Target, the phage integrase SAM-like domain of a Flavobacteriales protein: MHTLIPIFQHHNKQMKALVPQEYVPGTLERYETALKHTQEFMKHQYNIDDIPLEDINHAFIMDYDFYLRKERGL

Starting binder, a 73-residue minibinder: DARRARKFDLFVFYGLAKHAGNQKLINLFRQAILQTFAEDPDDVSDDEVDEMIAGLAPETRRRIREIVREGRQ

The two are predicted to dock like this:
């Protein structure tokens, strides 16, 4: 069973291992922030720490977009 | 603004789907990117797209550029 967070974490770890050779440090910060927001979103919206890839659908995209707009307003 | 943050997040999720090799999610996020750039084709320039995707693998960046161009047509 594949879930979102380990894939996201693995991607960011690979990116971190290539800084500064292939990526500037600011780029990694943006991806780490995206990971953090994704985790906070899932906890807030669904009360879960991770989500199976099979469960990600259009509603996930819409809910995440709404969550980000709400959080930026706070 | 929120529209630009949405575009960045869509690129990130597309890149993760490619990284995972998950065709369903690749298609889901590709369609979302297409729709976003069809709705607002000039909100984000090609240079800004390149900045947003800089953290993704070269093949993924090339594919995103193609999707963005397709969405703007």
């Amino acid at each position: 069973m594949h879930t979102l967070i380990p894939i996201f974490q693995h991607h960011n770890k690979q990116m971190k291992a290539l800084v500064p050779q292939e990526y500037v440090p600011g780029t990694l910060e943006r991806y780490e922030t995206a990971l953090k927001h994704t985790q906070e979103f899932m906890k807030h919206q669904y009360n879960i720490d991770d989500i199976p890839l099979e469960d990600i659908n259009h509603a996930f995209i819409m809910d995440y977009d709404f969550y980000l707009r709400k959080e930026r307003g706070l | 603004d929120a529209r630009r943050a949405r575009k960045f997040d869509l690129f990130v999720f597309y890149g993760l789907a490619k990284h995972a090799g998950n065709q369903k999610l690749i298609n889901l996020f590709r369609q979302a990117i297409l729709q976003t750039f069809a709705e607002d084709p000039d909100d984000v320039s090609d240079d800004e797209v390149d900045e947003m995707i800089a953290g993704l693998a070269p093949e993924t960046r090339r594919r995103i550029r193609e999707i963005v161009r397709e969405g703007r047509q």

The site was a mostly helical surface of the target. The binder's first helix lay across target residues including Phe8, His11, Tyr31, Phe60 and Tyr64, its second helix covered the stretch from Leu53 to Ile61, and the loop after its third helix approached Tyr31. All structures and binding changes described here were computed, and none was observed experimentally.

In trial 1, when Asn22Met/Gly55Trp was introduced into the starting binder, the predicted complex was much weaker. Both positions lay in loops and had only grazed the target. Met22 now rested on target Leu53, and Trp55 on target Met15, Leu18 and Thr27. However, binder Phe13 lost target Phe60, and binder Leu56 lost target Tyr31. The added bulk may have unseated the binder, though neither edit could be singled out.

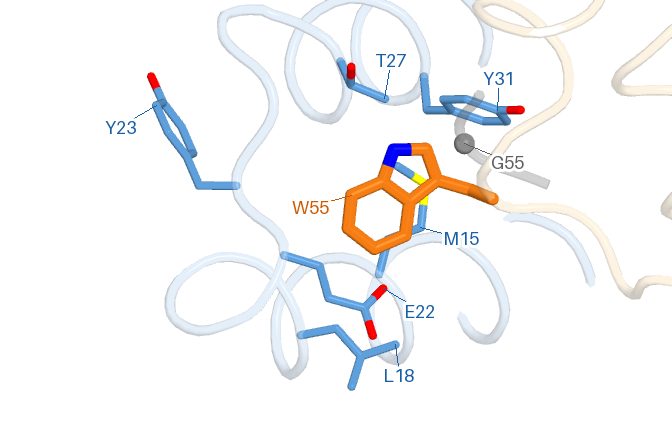
Gly55Trp near target Met15, Leu18, Thr27 and Tyr31, with the old residue in gray, the new side chain in orange and target residues in blue. Dashes in these pictures mark polar contacts in a single prediction; the text counts only contacts that most of the models share.

Trial 2 placed Gly55Ala/Arg62Gln on the starting binder, and predicted affinity roughly matched it. The methyl group of Ala55 reached target Met15 and Tyr31, while position 62, in the fourth helix, had no lasting target contact before or after. A small side chain appeared to fit at 55, but the pair was not kept.

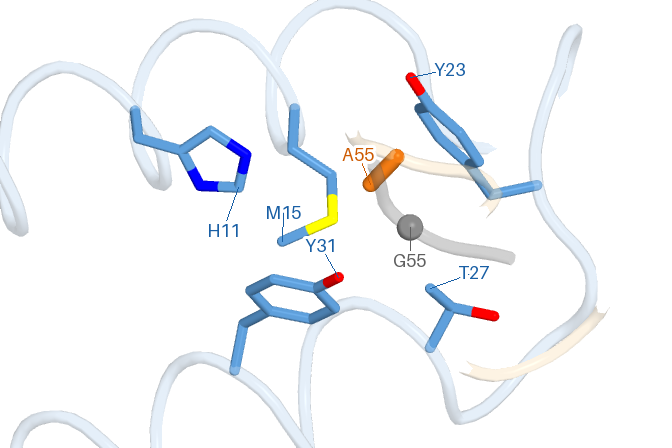
Gly55Ala with target His11, Met15, Tyr23, Thr27 and Tyr31.

The Phe29Leu variant of trial 3 was also built from the starting design and was predicted to be by far the weaker binder. In the second helix, Phe29 had spanned target Ile56 and Ile61, whereas leucine reached only Ile61. Binder Phe13, Leu25 and Leu28 also lost hydrophobic contacts, suggesting that the ring supported the packing around it.

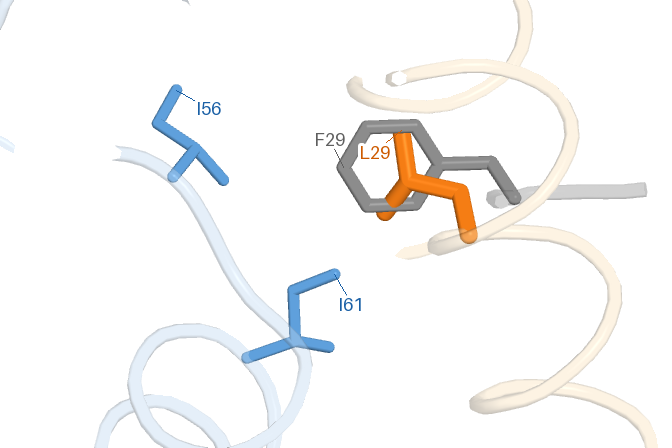
Phe29Leu beside target Ile56 and Ile61.

Trial 4 tested Met52Ile in the third helix, with essentially no predicted effect. Methionine had brushed target Arg30 and Tyr31, and isoleucine made a backbone hydrogen bond to Tyr31. Such a bond needs no particular side chain, and the edit was left behind.

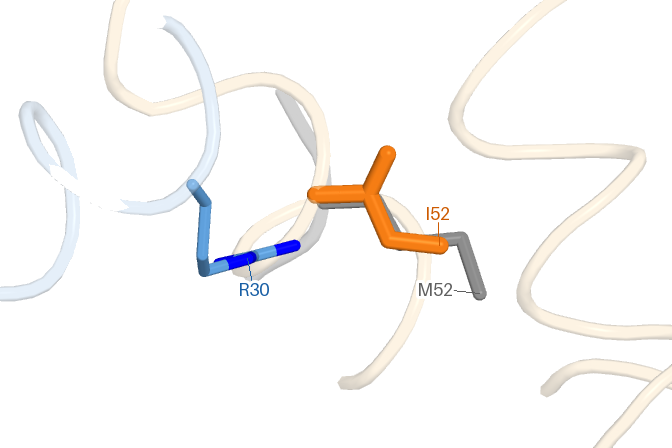
Met52Ile near target Arg30.

Where His19Glu was made, in trial 5, predicted affinity climbed. Late in the first helix, His19 had leaned on target His10. Glu19 instead lay against target His11 and hydrogen-bonded to it. A carboxylate is a good acceptor for a histidine NH, which probably explained the gain. This became the best design so far.

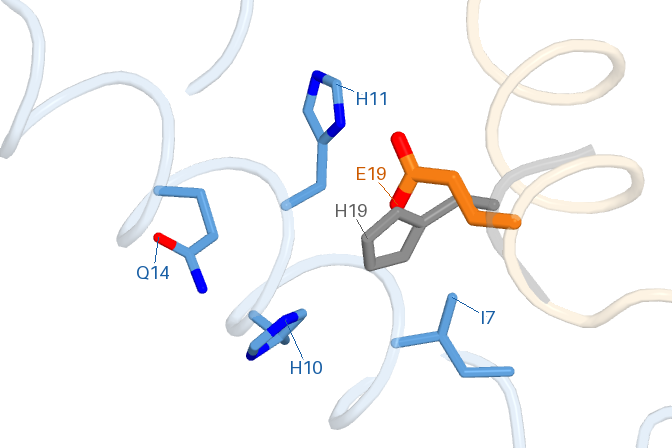
His19Glu among target Ile7, His10, His11 and Gln14.

When Phe8Leu/Val12Asp was introduced in trial 6, the modelled complex was much weaker than that of the best design so far. In the first helix, binder Phe8 had covered target Arg30 and Tyr31, but leucine only skimmed Arg30. Asp12 formed a salt bridge with that arginine, giving up valine's contacts with target Phe8 and Tyr31. Backbone hydrogen bonds from binder Met52 and Gly55 also disappeared. The salt bridge probably could not repay the cost of putting a charge beside aromatic rings, although Leu8 may have contributed.

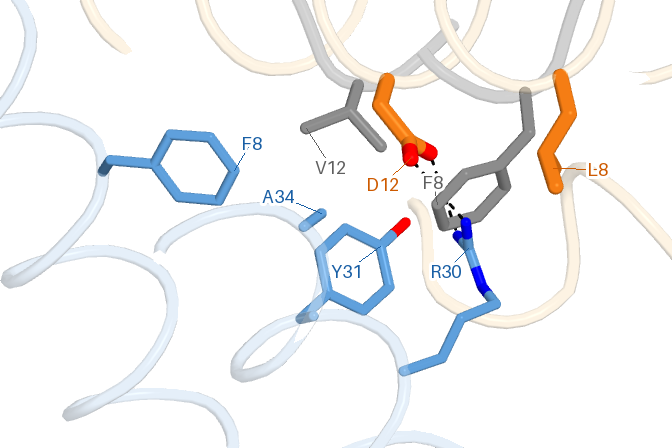
Phe8Leu/Val12Asp with target Phe8, Arg30, Tyr31 and Ala34.

Trial 7 put Asp43Glu on the binder, and computed affinity stayed about level with the best design so far. Neither acid made a persistent target contact from this loop, so the extra length had nothing to reach. Asp43 was retained.

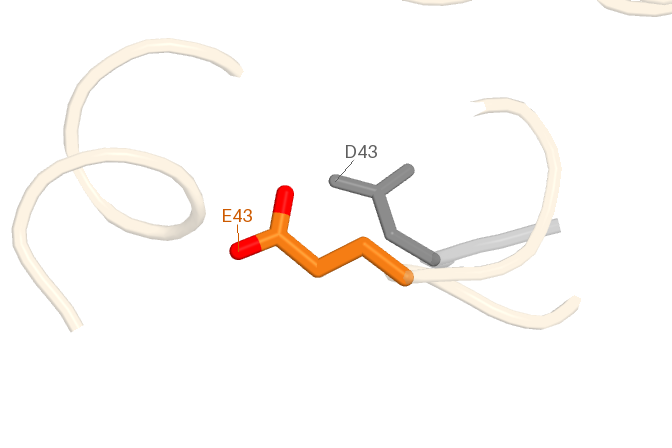
Asp43Glu, with no target residue close enough to be drawn.

The Val12Ala/Leu25Tyr variant of trial 8 was built from the best design so far and was predicted to bind far more weakly. Ala12 still touched target Tyr31 but fell short of target Phe8. In the second helix, Tyr25 kept leucine's partners, target Leu53 and Ile56. Binder Phe13 lost target Phe60, and binder Arg6 came close to the like-charged target Arg69. A gap at 12 or crowding at 25 could each have been responsible.

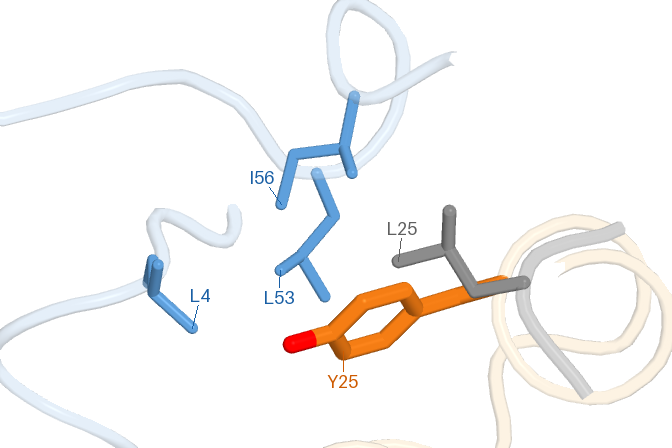
Leu25Tyr beside target Leu4, Leu53 and Ile56.

Trial 9 tested Asp9Val/Gly55Trp, which was predicted to be unfavorable. Val9, in the first helix, stayed against target Tyr64. Trp55 spread over target Met15, Glu22, Tyr23, Thr27 and Tyr31 and hydrogen-bonded to Thr27. Glycine's backbone bond to target His11 was gone, as was that of binder Met52 to Tyr31. Tryptophan's broader contact had again come with a loss, perhaps because the loop could no longer sit close, but it was never tested alone.

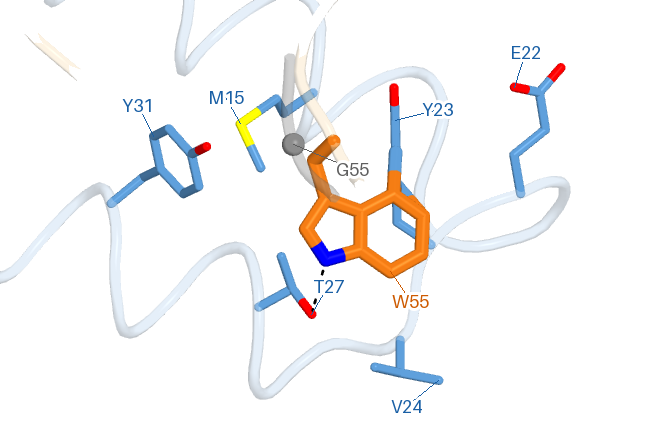
Gly55Trp against target Met15, Glu22, Tyr23, Thr27 and Tyr31.

Where Arg6His/Lys24Arg was made, in trial 10, predicted affinity rose. In the first helix, His6 settled against target Asp65, which Arg6 had by then only grazed. In the second, Lys24 had hydrogen-bonded to the backbone of target Glu54, and Arg24 extended this to the backbones of Leu53 and Ile56. A guanidinium group can donate to several carbonyls at once, a plausible benefit, though the edits were not separated. Binder Phe8 also reached target Ala34, and the backbone of binder Gly55 bonded to target Tyr31. Both edits joined Glu19 in the best design so far.

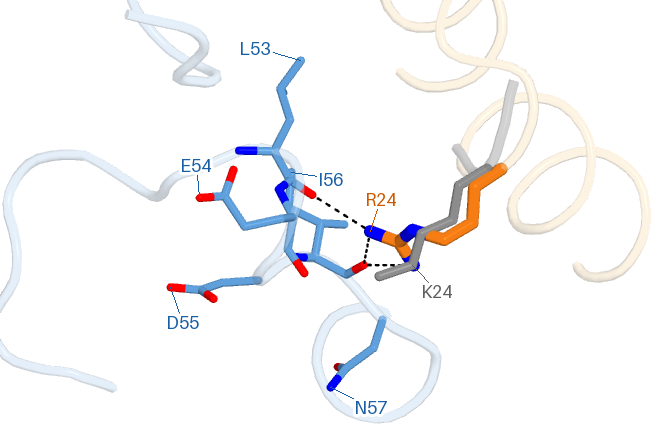
Lys24Arg alongside the target segment from Leu53 to Asn57.

When Leu28Lys was introduced in trial 11, the predicted complex was far weaker. From the second helix, Leu28 had nestled among target Ile56, Asn57, His58 and Ile61, whereas lysine kept only a glancing contact with Ile61. Binder Phe13 lost target Phe60, and the binder's backbone bonds to target Tyr31 broke. A charged side chain seemed poorly suited to a spot flanked by isoleucines.

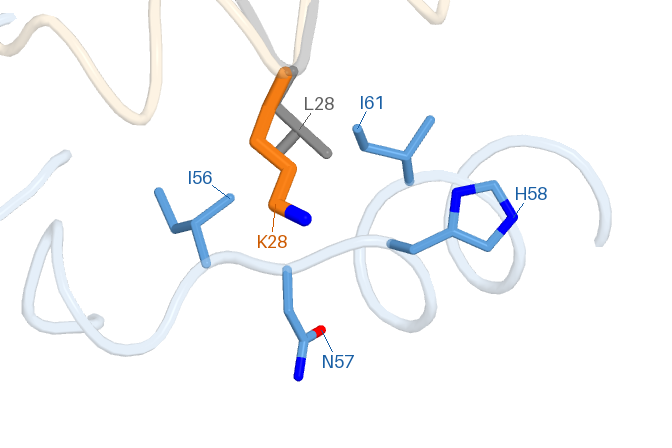
Leu28Lys with target Ile56, Asn57, His58 and Ile61.

Trial 12 placed Val12Phe on the binder, and predicted affinity decreased relative to the best design so far. Valine had sat against target Phe8 and Tyr31. The larger ring left target Phe8 and lay on Arg30, Tyr31 and Ala34, the very residues that the binder's own Phe8 then lost. It appeared to displace its neighbor while vacating the spot valine had filled.

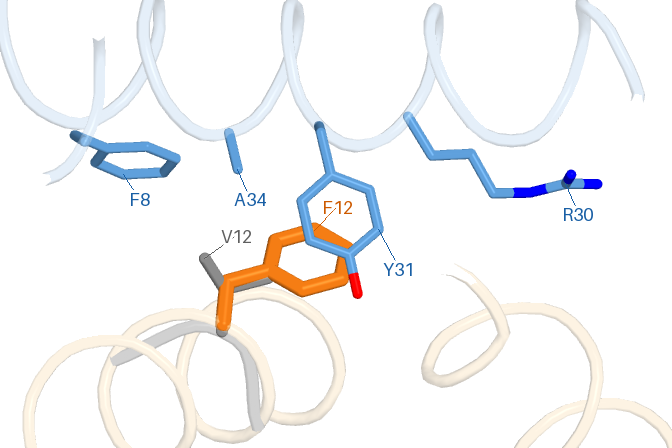
Val12Phe among target Phe8, Arg30, Tyr31 and Ala34.

The Ala2Glu/Leu16Phe variant of trial 13, altered twice in the first helix, was predicted to be a weaker binder than the best design so far. Glu2 kept target Arg69 and added Leu74, including a bond between the backbones. Phe16 met the same target residues as leucine: Ile7, Phe8 and His11. Binder Glu19 no longer lay against His11, and binder Asp9 lost its hydrogen bond to target Tyr64. The ring may have crowded its surroundings, but the contacts did not settle which edit was costly.

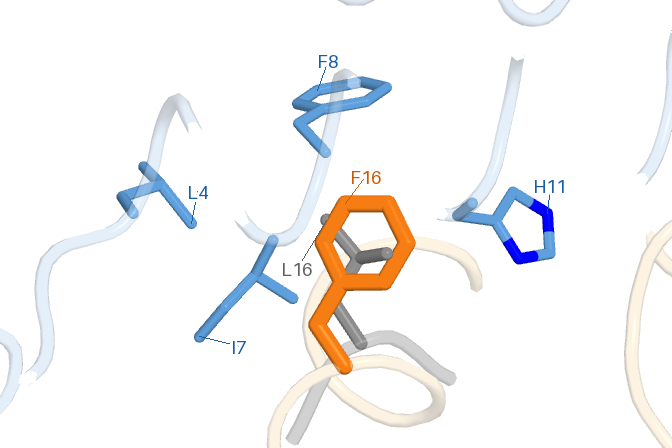
Leu16Phe against target Leu4, Ile7, Phe8 and His11.

Trial 14 tested Phe8Arg/Ile53Glu, with little or no predicted effect. Binder Arg8 only brushed target Arg30, surrendering the ring's contacts with Tyr31 and Ala34. Glu53, in the third helix, remained at the fringe of target Tyr31. Backbone bonding to that tyrosine shifted from binder Met52 and Gly55 to Ala54, and binder His6 gained a hydrogen bond to target Asp65. Binder Phe8 thus looked dispensable, at least in this pairing, which was not kept.

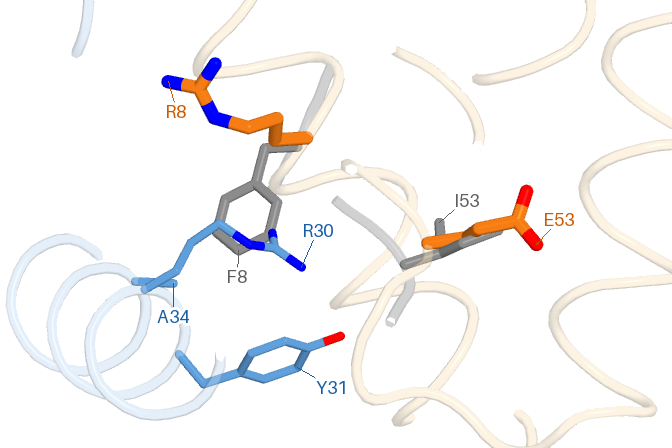
Phe8Arg/Ile53Glu near target Arg30, Tyr31 and Ala34.

Where Phe29Val was made, in trial 15, predicted affinity slipped. Valine lost target Ile56 and scarcely reached Ile61. As with leucine, a smaller aliphatic side chain apparently could not bridge the two isoleucines. The contacts did not explain why valine cost less than leucine had in the starting design.

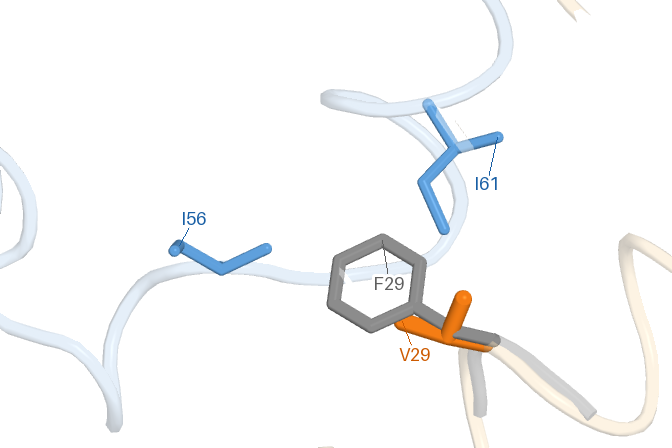
Phe29Val beside target Ile56 and Ile61.

When Ala32Tyr was introduced in trial 16, the modelled complex was hardly different in strength. Ala32, in the second helix, had touched target Ile61. Tyrosine kept that contact, lay against target His58 and hydrogen-bonded to it, but binder Phe29 lost target Ile56. Gain and loss may have cancelled, and alanine stayed.

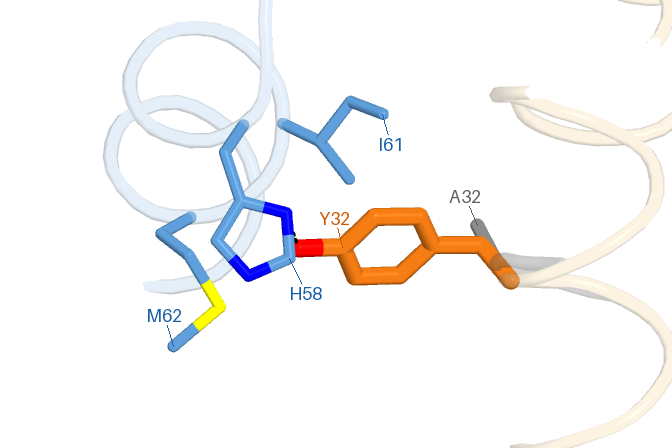
Ala32Tyr with target His58, Ile61 and Met62.

Trial 17 put Asp1Ser/Asp9Gln on the binder, and predicted affinity increased relative to the best design so far. At the N-terminus, Ser1 lightly touched target Leu74, where aspartate had made no stable contact. Gln9 stayed against target Tyr64 without aspartate's hydrogen bond. Binder Leu10 gained target Ile61, and binder Phe13 gained target Leu4. Shedding negative charge may have let the first helix settle closer, though neither edit was isolated. Both were carried forward.

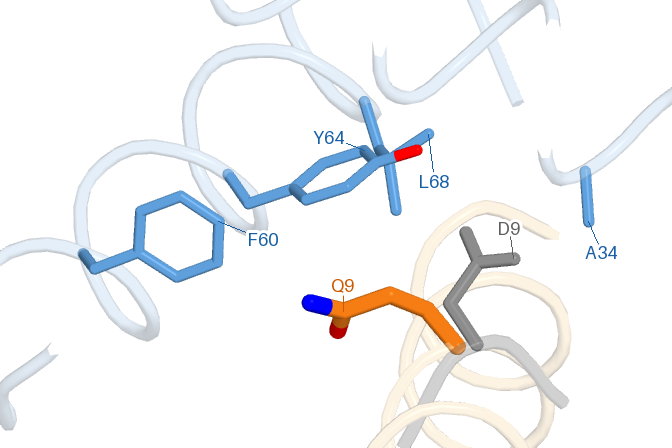
Asp9Gln with target Ala34, Phe60, Tyr64 and Leu68.

The Leu16Pro variant of trial 18 was built from that design and was predicted to be much the weaker binder. Proline still touched target Ile7, Phe8 and His11, but contacts shifted along the first helix, and those just gained by binder Leu10 and Phe13 vanished. Proline lacks the amide hydrogen needed for helical bonding and probably distorted the helix.

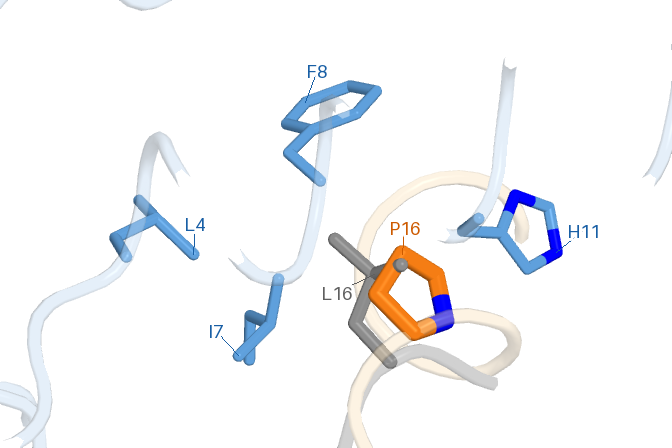
Leu16Pro beside target Leu4, Ile7, Phe8 and His11.

The best design overall came from trial 17 and carried Asp1Ser/Arg6His/Asp9Gln/His19Glu/Lys24Arg. It was predicted to bind far better than the start, with a confidently modelled interface.

Final binder: SARRAHKFQLFVFYGLAKEAGNQRLINLFRQAILQTFAEDPDDVSDDEVDEMIAGLAPETRRRIREIVREGRQ

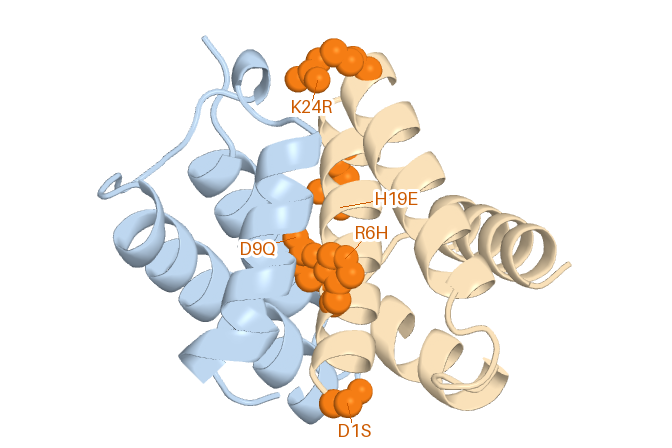
The final complex, with the target in pale blue, the binder in pale orange and the side chains that differ from the start as orange spheres.

For this target, the predictions favored a closely fitted hydrophobic center supplied by the binder's first two helices. Position 29 needed phenylalanine's reach across target Ile56 and Ile61, and position 28 favored leucine over a charged side chain. Val12 suited target Phe8 and Tyr31, and Leu16 suited target Ile7, Phe8 and His11, with every variant at either position predicted to be weaker, although some carried a second edit. Binder Leu25 covered target Leu53 and Ile56. Binder Phe13 was never edited, but lost target Phe60 in several of the largest predicted declines.

Around that center, the predictions favored polar partners, most clearly Glu19 for target His11. Arg24 for the backbone of target Leu53, Glu54 and Ile56 was supported only together with His6, and neutral Gln9 beside target Tyr64 only together with Ser1. Binder positions 8, 32, 43, 52, 53 and 62 each tolerated a substitution. The predictions argued against shrinking position 29, charging 28, enlarging 12 or putting proline at 16, and more tentatively against a charge at 12 or tryptophan at 55, where glycine or alanine fitted.